Interviewer: What is the target, and where does the binder sit?

Designer: It is a bacterial LUD domain-containing protein, with a site of loops and helices that mixes charged and hydrophobic side chains. Our 93-residue minibinder meets it with an N-terminal loop and its helices. Every structure and effect on binding here is computed, not measured.

Interviewer: The target sequence is MDKNVKFVYEQRVKKVIDSLEKSNMHGYFVQNEEEAKIKIKELLNVGDTVSVGGSMTLFETSIIDLLRSGDYNFLDRYKDGITPEETQEIFRKVFSADVYIVSTNAITEQGELYNVDGLGNRVSAMMFGPKKVIVVVGINKIVRDIDEAIQRNKSLSGPANIIRLSKKTPCATTGQCIDCASPDRICNKYTVIKRENTKERTHVIFINKFLGY

The starting binder, our first template, is GIDYENMDDVEMSNEEALEFIESILEEIEKHEYNAEEQKLAAKVKRYANKFIEAVEAGASSKKIEWAKSQWKTQGYYAWVSLRAKRRRRLAAQ

A model of the two together, with the target as the first chain:
């Protein structure tokens, strides 16, 4: 990434972190995947029950490998040979986990987490259940406000994910969301988290890279 | 989100899965990999081929659905990891 563009993102990240702190959350800025894993280890305790929400970011960063090799009770939804029934059981158990590690679809300069979910298991666990939530996110997810978050989803994240999943919706053809009624629709639950009640619950780690969609 | 980045939560037909897997296998063949990356590429191919072979052999729907589920949880995410590791290696050169 060009160093002039990188500087612009660095200034934006500092502002978003200030906003997150004012919204009763924590924000951290790291340069790469290795620094992110170090920060995550600092936020975990040996013996913690840990699970993850769905995210390419967690695989792009190898955070999954960290959770598999550590001294944690990892509810591993991606373990070899896992059945759909076991996955659904894990989704229920997550609400009692010590730590839930996820990504977010967008974060506003006001420190707001914007998410769109299909099944709802990820956004519900972000809102309630786990004692601690760690959000790992590339700097490409920072947006000006909720309006831009919505537009980013309609013109990028939503269509890109539909195409990745080989679904047949109008946006798969045009690259633009029309809020369709297709049976293949995956943009089903919309959430905004503006504040936390408990300061130590939500921790956002920004990686100085573009990750996910 | 909709687990935008989570393949295993999404229903896929056999045709959808074949099309997707074939595009990934095509992309894999375009690049050179180091030893660590070759292990991930082999994992992608192993799970992809298990699904493709089950479909082409006309295996039972239970066997095909099992192979598809293992592709979605193992093969696909090995591909995501492979792509990220190669990208990081080339950026460091």
């Amino acid at each position: 990434m060009d160093k002039n563009v990188k500087f612009v993102y660095e200034q934006r990240v500092k502002k978003v972190i200030d906003s997150l702190e004012k919204s009763n959350m924590h924000g951290y800025f790291v340069q790469n995947e290795e620094e992110a894993k170090i920060k995550i280890k600092e936020l975990l305790n040996v013996g913690d029950t840990v699970s993850v929400g769905g995210s390419m970011t967690l695989f792009e960063t190898s955070i999954i490998d960290l959770l598999r090799s550590g001294d944690y009770n990892f509810l591993d939804r991606y373990k070899d040979g896992i059945t759909p029934e076991e996955t659904q059981e894990i989704f229920r158990k997550v609400f009692s986990a010590d730590v839930y590690i996820v990504s977010t679809n967008a974060i506003t300069e006001q420190g707001e987490l914007y998410n769109v979910d299909g099944l709802g298991n990820r956004v519900s666990a972000m809102m309630f259940g786990p004692k601690k939530v760690i959000v790992v996110v590339g700097i490409n997810k920072i947006v000006r406000d909720i309006d831009e978050a919505i537009q980013r989803n309609k013109s990028l994240s939503g269509p890109a994910n539909i195409i990745r999943l080989s679904k047949k919706t109008p946006c798969a053809t045009t690259g633009q969301c029309i809020d369709c009624a297709s049976p293949d629709r995956i943009c089903n639950k919309y959430t905004v988290i503006k504040r936390e009640n408990t300061k130590e619950r939500t921790h956002v780690i920004f990686i100085n890279k573009f990750l996910g969609y | 989100g909709i687990d935008y980045e989570n393949m295993d939560d999404v229903e896929m037909s056999n045709e959808e899965a074949l099309e997707f897997i074939e595009s990934i296998l095509e992309e894999i063949e375009k690049h050179e990999y180091n030893a660590e990356e070759q292990k991930l590429a082999a994992k992608v191919k192993r799970y992809a081929n298990k699904f493709i072979e089950a479909v082409e052999a006309g295996a039972s729907s239970k066997k095909i659905e099992w192979a598809k589920s293992q592709w979605k949880t193992q093969g696909y995410y090995a591909w995501v990891s492979l792509r990220a590791k190669r990208r990081r290696r080339l950026a460091a050169q």

What comes of mutating the binder's Glu5 to Arg and Glu16 to Lys?

Designer: Glu5 hydrogen-bonds to the target's Ser55, Met56 and Thr57 and forms a salt bridge with Lys141; Glu16 pairs with target Lys167. Predicted binding is essentially unchanged. Arg5 finds no steady partner and Lys16 grazes target Ser166, but the pose shifts and a new bridge, binder Arg46 to target Asp80, may compensate.

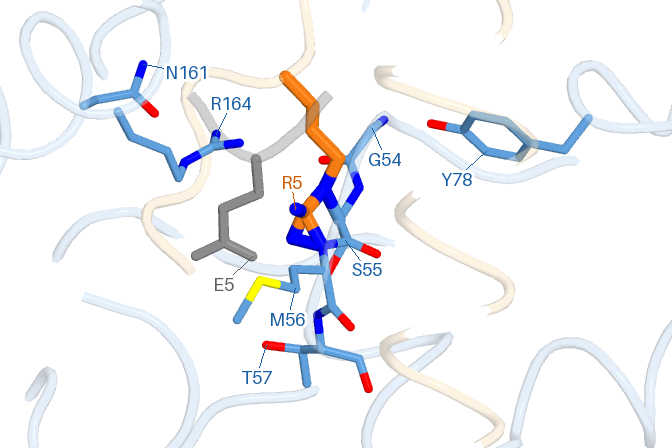
Glu5 to Arg near target Ser55, Met56 and Thr57, with the old side chain gray, the new orange and the target blue. Throughout, dashed lines are the polar contacts of just the one model drawn; some don't hold up in repeat predictions, and the text doesn't count them.

Interviewer: And Ile2 to Leu, Asn6 to Ser, Glu16 to Tyr and Ser81 to Met?

Designer: On the target, Ile2 brushes Asp117 and Gly118, Asn6 hydrogen-bonds to Arg77, Glu16 bridges to Lys167, and Ser81 grazes Phe59. The design scores below the template. Its placement is uncertain, so lost polar contacts are only a possible cause.

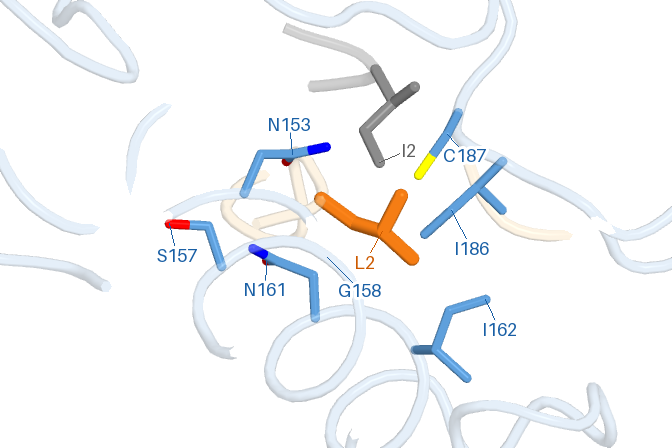
Ile2 to Leu near target Asn153, Ser157 and Asn161.

Interviewer: What about Glu5 to Leu with Met7 to Arg?

Designer: Glu5 has its polar network, and Met7 rests on target Leu165. Predicted affinity falls sharply, with no reliable pose. Plausibly, leucine suits the polar spot poorly, or arginine the hydrophobic one.

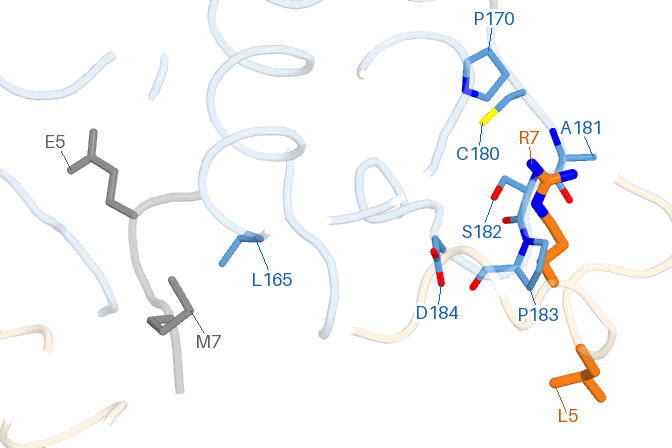
Glu5 to Leu and Met7 to Arg, with target Leu165, Pro183 and Asp184.

Interviewer: Suppose we take Tyr4 to Phe, Glu5 to Ala, Asn6 to Leu and Lys85 to Arg.

Designer: Tyr4 nestles among target Asn105, Val116 and Ile186 and hydrogen-bonds to Asn153. Glu5 and Asn6 hold target Ser55 and Arg77, while Lys85 is free. This scores about level with the template. In a shifted pose, Phe4 makes only glancing contact, Ala5 touches target Ser55, and Arg85 stays free. Leu6 settles against target Asn105, Ser157 and Asn161, perhaps standing in for Tyr4.

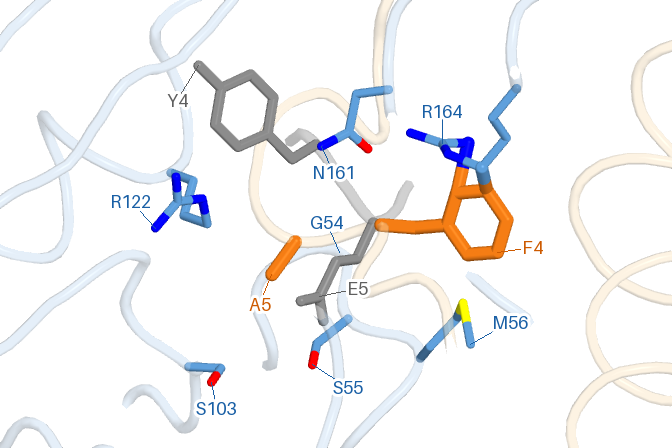
Tyr4 to Phe and Glu5 to Ala near target Ser55, Met56 and Asn161.

Interviewer: How about Glu5 to Leu, Asn6 to Gln, Glu19 to Tyr and Tyr77 to Gln?

Designer: Besides the loop's polar bonds, these supply Glu19's bridge to target Lys168 and Tyr77's packing against target Phe59 and Tyr78. Predicted binding is greatly reduced, and no dependable arrangement emerges. Losing the aromatic ring could matter, though both designs with Leu5 fare badly.

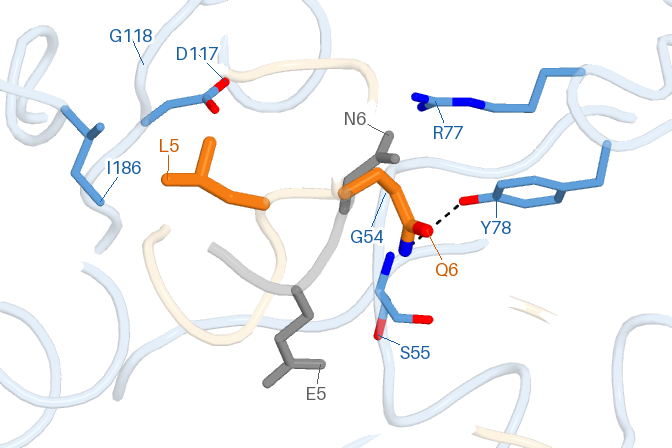
Glu5 to Leu and Asn6 to Gln near target Gly54, Ser55 and Arg77.

Interviewer: And Ile2 to Phe with Gln74 to Asn?

Designer: Ile2 hardly reaches the target; Gln74 hydrogen-bonds to the target backbone at Tyr78 and Lys79. Predicted affinity holds steady. Phe2 lies against target Asn105, Val116, Ser157 and Asn161, while the shorter Asn74 keeps the Tyr78 bond but loses that to Lys79. Gain and loss may cancel.

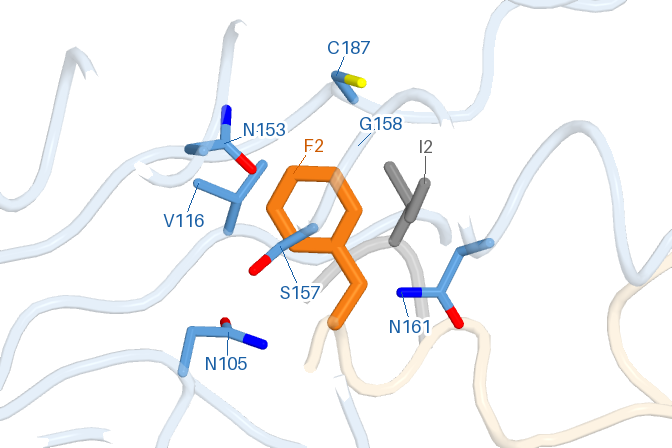
Ile2 to Phe beside target Asn105, Val116 and Asn161.

Interviewer: What do Glu5 to Gln and Glu19 to Arg do?

Designer: The two glutamates pair with target Lys141 and Lys168. Predicted binding stays much the same. Gln5 has no lasting contact, and Arg19 hydrogen-bonds to the backbone of target Ser166 despite the like charge of Lys168. Neither bridge seems essential in this template.

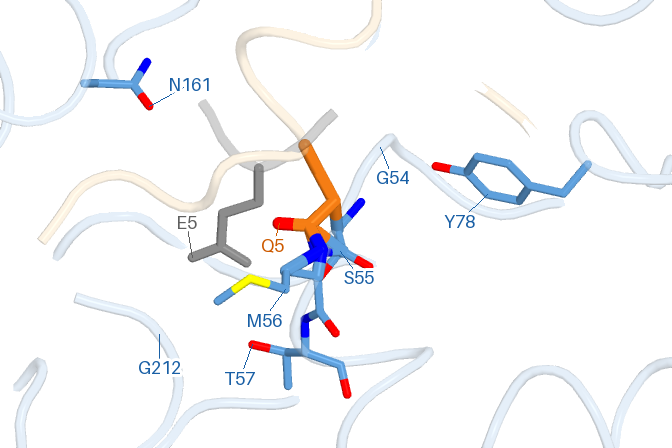
Glu5 to Gln near target Ser55, Met56 and Thr57.

Interviewer: What about Tyr47 to Met and Gln70 to Val?

Designer: Tyr47 hydrogen-bonds to target Asp80, and Gln70 to the target backbone at Gly81 and Ile82. The design scores far below the template and cannot be placed with confidence. Neither new side chain can donate a hydrogen bond, which may leave that target loop unsecured.

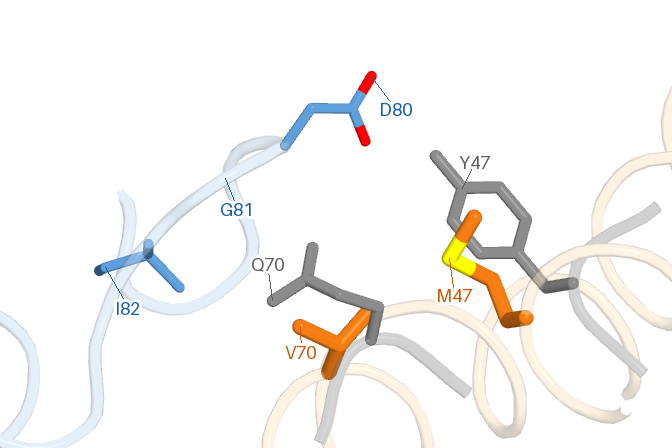
Gln70 to Val and Tyr47 to Met beside target Asp80, Gly81 and Ile82.

Interviewer: And Glu5 to Arg with Phe20 to Tyr?

Designer: Glu5 bridges to target Lys141, and Phe20 leans on target Arg164. Predicted affinity falls, leaving the pose unresolved. Arg5 is tolerated alongside Lys16, so suspicion rests on the added hydroxyl or the combination.

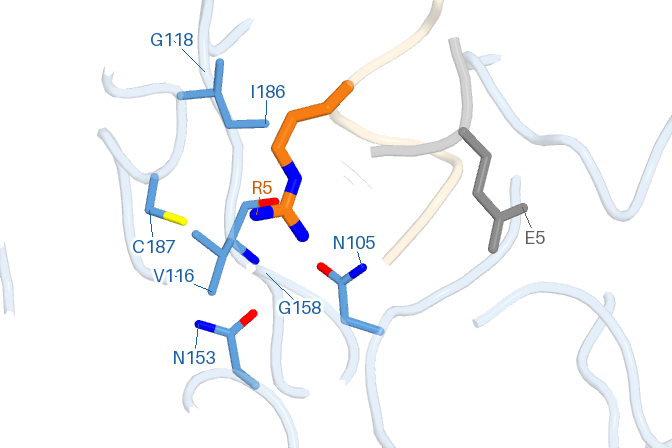
Glu5 to Arg, with target Asn105, Val116 and Ile186.

Interviewer: Take Ile2 to Met, Tyr4 to Ser, Asp9 to Tyr and Trp66 to Gln.

Designer: Ile2 is peripheral, Tyr4 fills its pocket, Asp9 pairs with target Arg77, and Trp66 covers target Gly81 and Thr83. Predicted binding is reduced, with no trustworthy pose. Removing large aromatic surfaces and a charge could each contribute.

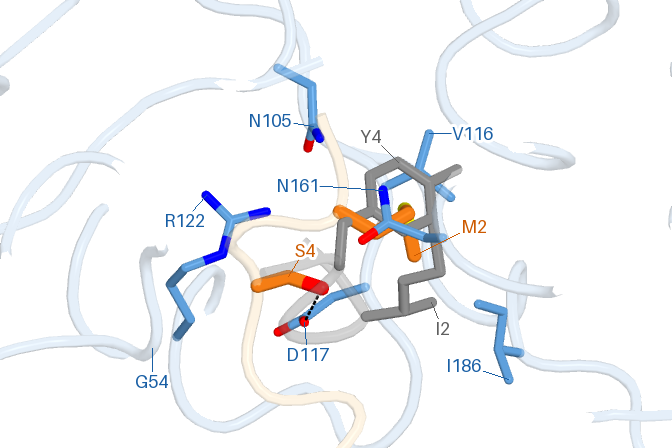
Tyr4 to Ser and Ile2 to Met near target Asn105, Val116 and Ile186.

Interviewer: What happens with Tyr47 to Gly and Lys85 to Ala?

Designer: Tyr47 bonds to target Asp80; Lys85 has no stable partner. The design scores on a par with the template. Neither replacement holds the target, though binder Trp66 gains contact with target Ile82. Tyr47's bond looks dispensable, which points toward Val70 in the earlier pair without clearing Met47.

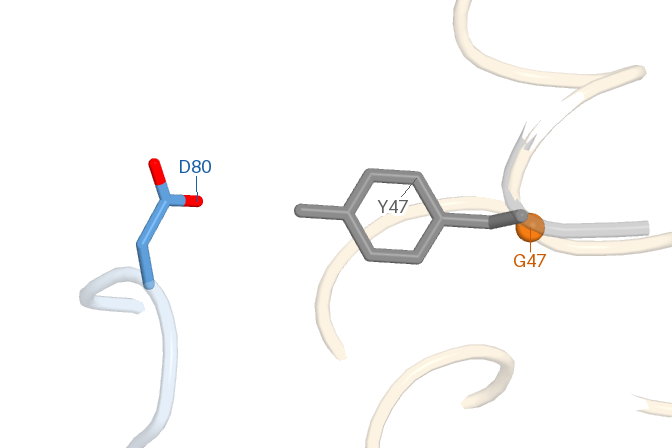
Tyr47 to Gly beside target Asp80.

Interviewer: And Glu5 to Ala with Glu19 to Asp?

Designer: Again these bridge to target Lys141 and Lys168. Predicted affinity barely moves. Ala5's backbone bonds to target Arg164, and Asp19 loses contact. Binder Tyr4 gains bonds to the target backbone at Gly118 and Gly158, so the loop seems able to find substitutes.

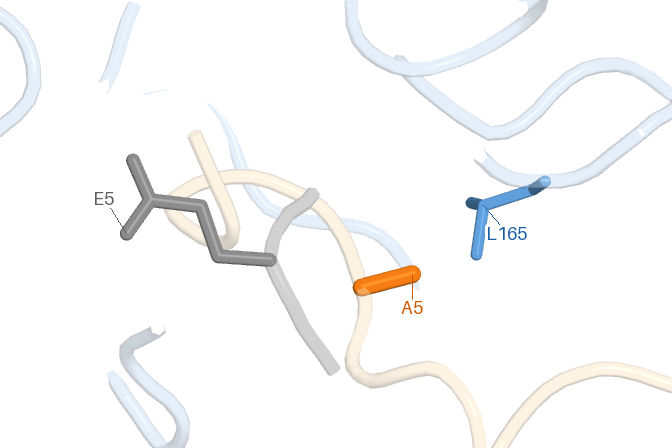
Glu5 to Ala, with target Leu165.

Interviewer: How about Asn6 to Glu and Asp9 to Glu?

Designer: Both original residues engage target Arg77. The design scores below the template, and its position is doubtful. Glutamate should complement arginine, so the longer side chains may fit poorly here.

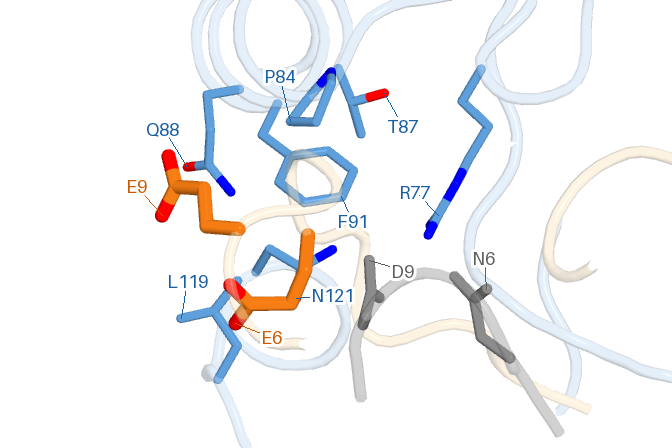
Asn6 to Glu and Asp9 to Glu near target Arg77 and Phe91.

Interviewer: What of Ile2 to Ala, Asp3 to Gln, Gln74 to Trp and Arg83 to Ala?

Designer: Asp3 bridges to target Arg122, and Gln74 bonds to the target backbone at Tyr78 and Lys79. Ile2 and Arg83 touch only lightly. Predicted affinity falls steeply, without a credible pose. Bulky tryptophan may crowd a spot that accepts asparagine, but the mutations cannot be separated.

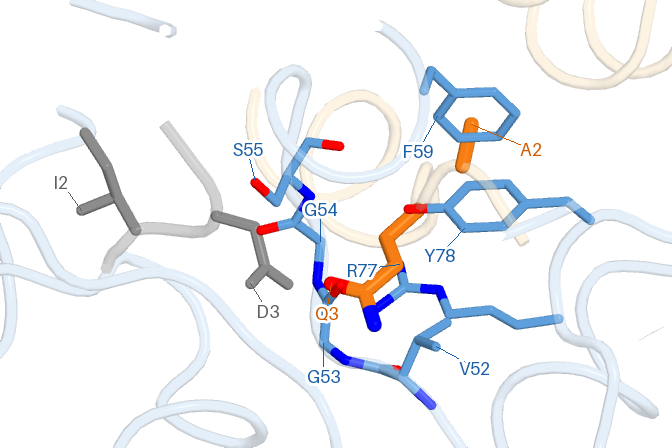
Asp3 to Gln and Ile2 to Ala, with target Gly54, Phe59 and Arg77.

Interviewer: And Asp8 to Met with Asp9 to Asn?

Designer: Both aspartates form salt bridges with target Arg77. Predicted binding is reduced, and the binder has no clear placement. Neutralizing both probably removes a useful attraction.

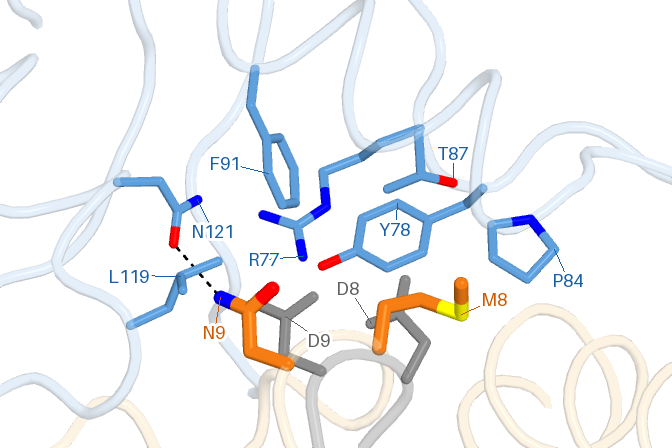
Asp9 to Asn and Asp8 to Met near target Arg77 and Tyr78.

Interviewer: What about Asp3 to Tyr and Glu11 to Gln?

Designer: Asp3 bridges to target Arg122, and the backbones of Asp3 and Glu11 bond to target Asp117 and Lys167, respectively. This design scores far above the template and replaces it. The pose shifts: Tyr3 lies on target Met56, and Gln11 skims target Leu165, Asp184 and Ile186. Binder Asn6 gains hydrogen bonds to target Gly54 and Asn105, and binder Asp8 to target Tyr78. Aromatic packing and reduced negative charge may help reseat the loop, though neither mutation is tested alone.

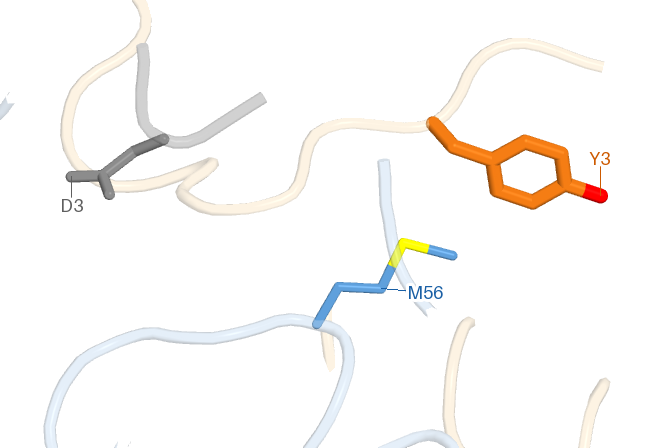
Asp3 to Tyr beside target Met56.

Interviewer: From there, what do Glu16 to Met, Ser23 to Glu, Val80 to Ala and Ala84 to Gly do?

Designer: On the target, Glu16 now rests against Leu165, Val80 against Met56, Phe59 and Glu60, and Ala84 against Glu60. Ser23 is free. Predicted affinity rises, making this the template. Met16 gives target Leu165 a hydrophobic partner, and Glu23 forms a bridge with target Arg164. Ala80 still touches target Met56, while Gly84 just grazes Glu60. Better chemical matching or a closer helix approach could explain the shared gain.

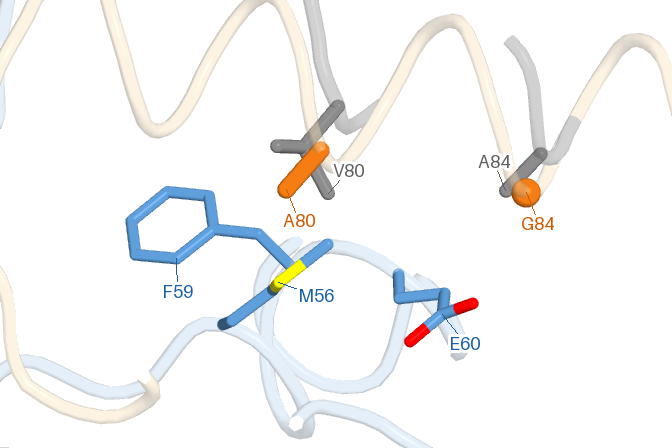
Val80 to Ala and Ala84 to Gly facing target Met56, Phe59 and Glu60.

Interviewer: And Glu5 to Lys, Asp8 to Tyr, Asp9 to Asn and Glu15 to Lys?

Designer: Glu5, Asp8 and Asp9 pair with target Lys141, Arg77 and Arg122, respectively; Glu15 is free. Predicted binding is greatly reduced. The pose moves, Lys5, Tyr8 and Lys15 have no steady partners, and Asn9 only brushes target Lys168. Binder Asn6 also loses its bonds to target Gly54 and Asn105. Stripping so much negative charge probably unseats the loop.

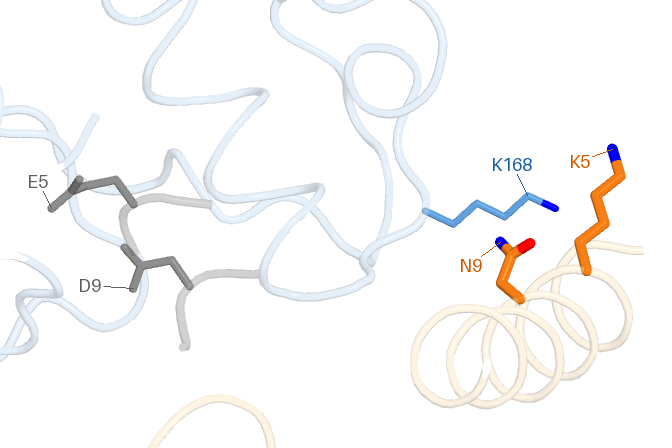
Glu5 to Lys and Asp9 to Asn, with target Lys168.

Interviewer: Which design is best overall?

Designer: The one carrying Asp3 to Tyr, Glu11 to Gln, Glu16 to Met, Ser23 to Glu, Val80 to Ala and Ala84 to Gly. It scores far above the start, with a confidently predicted interface. Its sequence is GIYYENMDDVQMSNEMALEFIEEILEEIEKHEYNAEEQKLAAKVKRYANKFIEAVEAGASSKKIEWAKSQWKTQGYYAWASLRGKRRRRLAAQ

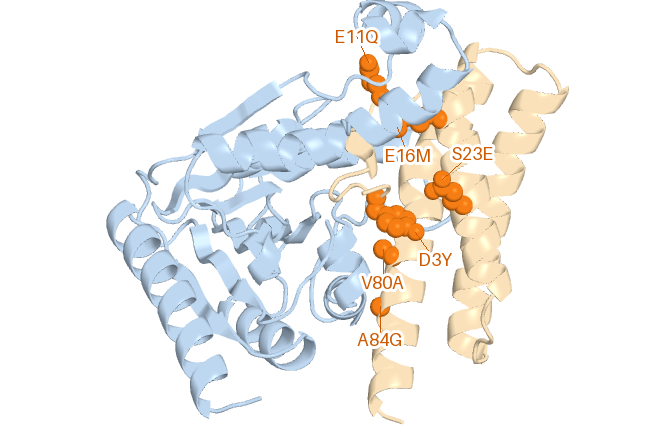
The final complex, with the target pale blue, the binder pale orange and the mutated side chains as orange spheres.

Interviewer: So what does this target want from a binder?

Designer: The predictions favor a loop with acidic residues at binder positions 5, 8 and 9, facing target Lys141, Arg77 and Arg122, and Asn6 bonding to target Gly54 and Asn105. Glu5 is replaceable in some starting-template designs, whereas every design changing Asp9 scores lower, always alongside other mutations. Tyr3 with Gln11 brings the largest predicted gain, although neither keeps a steady contact in the final model.

On the binder's helices, they favor hydrophobic Met16 against target Leu165, acidic Glu23 by target Arg164, and small residues at 80 and 84, a set supported only as a group. Aromatic Tyr77 covers target Phe59 and Tyr78, and Trp66 covers target Thr83 and Pro84. An amide at binder position 74 meets the target backbone, while Arg46, Arg87 and Arg88 pair with target Asp80, Glu60 and Glu33.

With less certainty, since mutations come in groups, they argue against leucine at binder position 5, valine at 70, tryptophan at 74, losing the rings at 66 and 77, and neutralizing the loop's Asp8 and Asp9 together.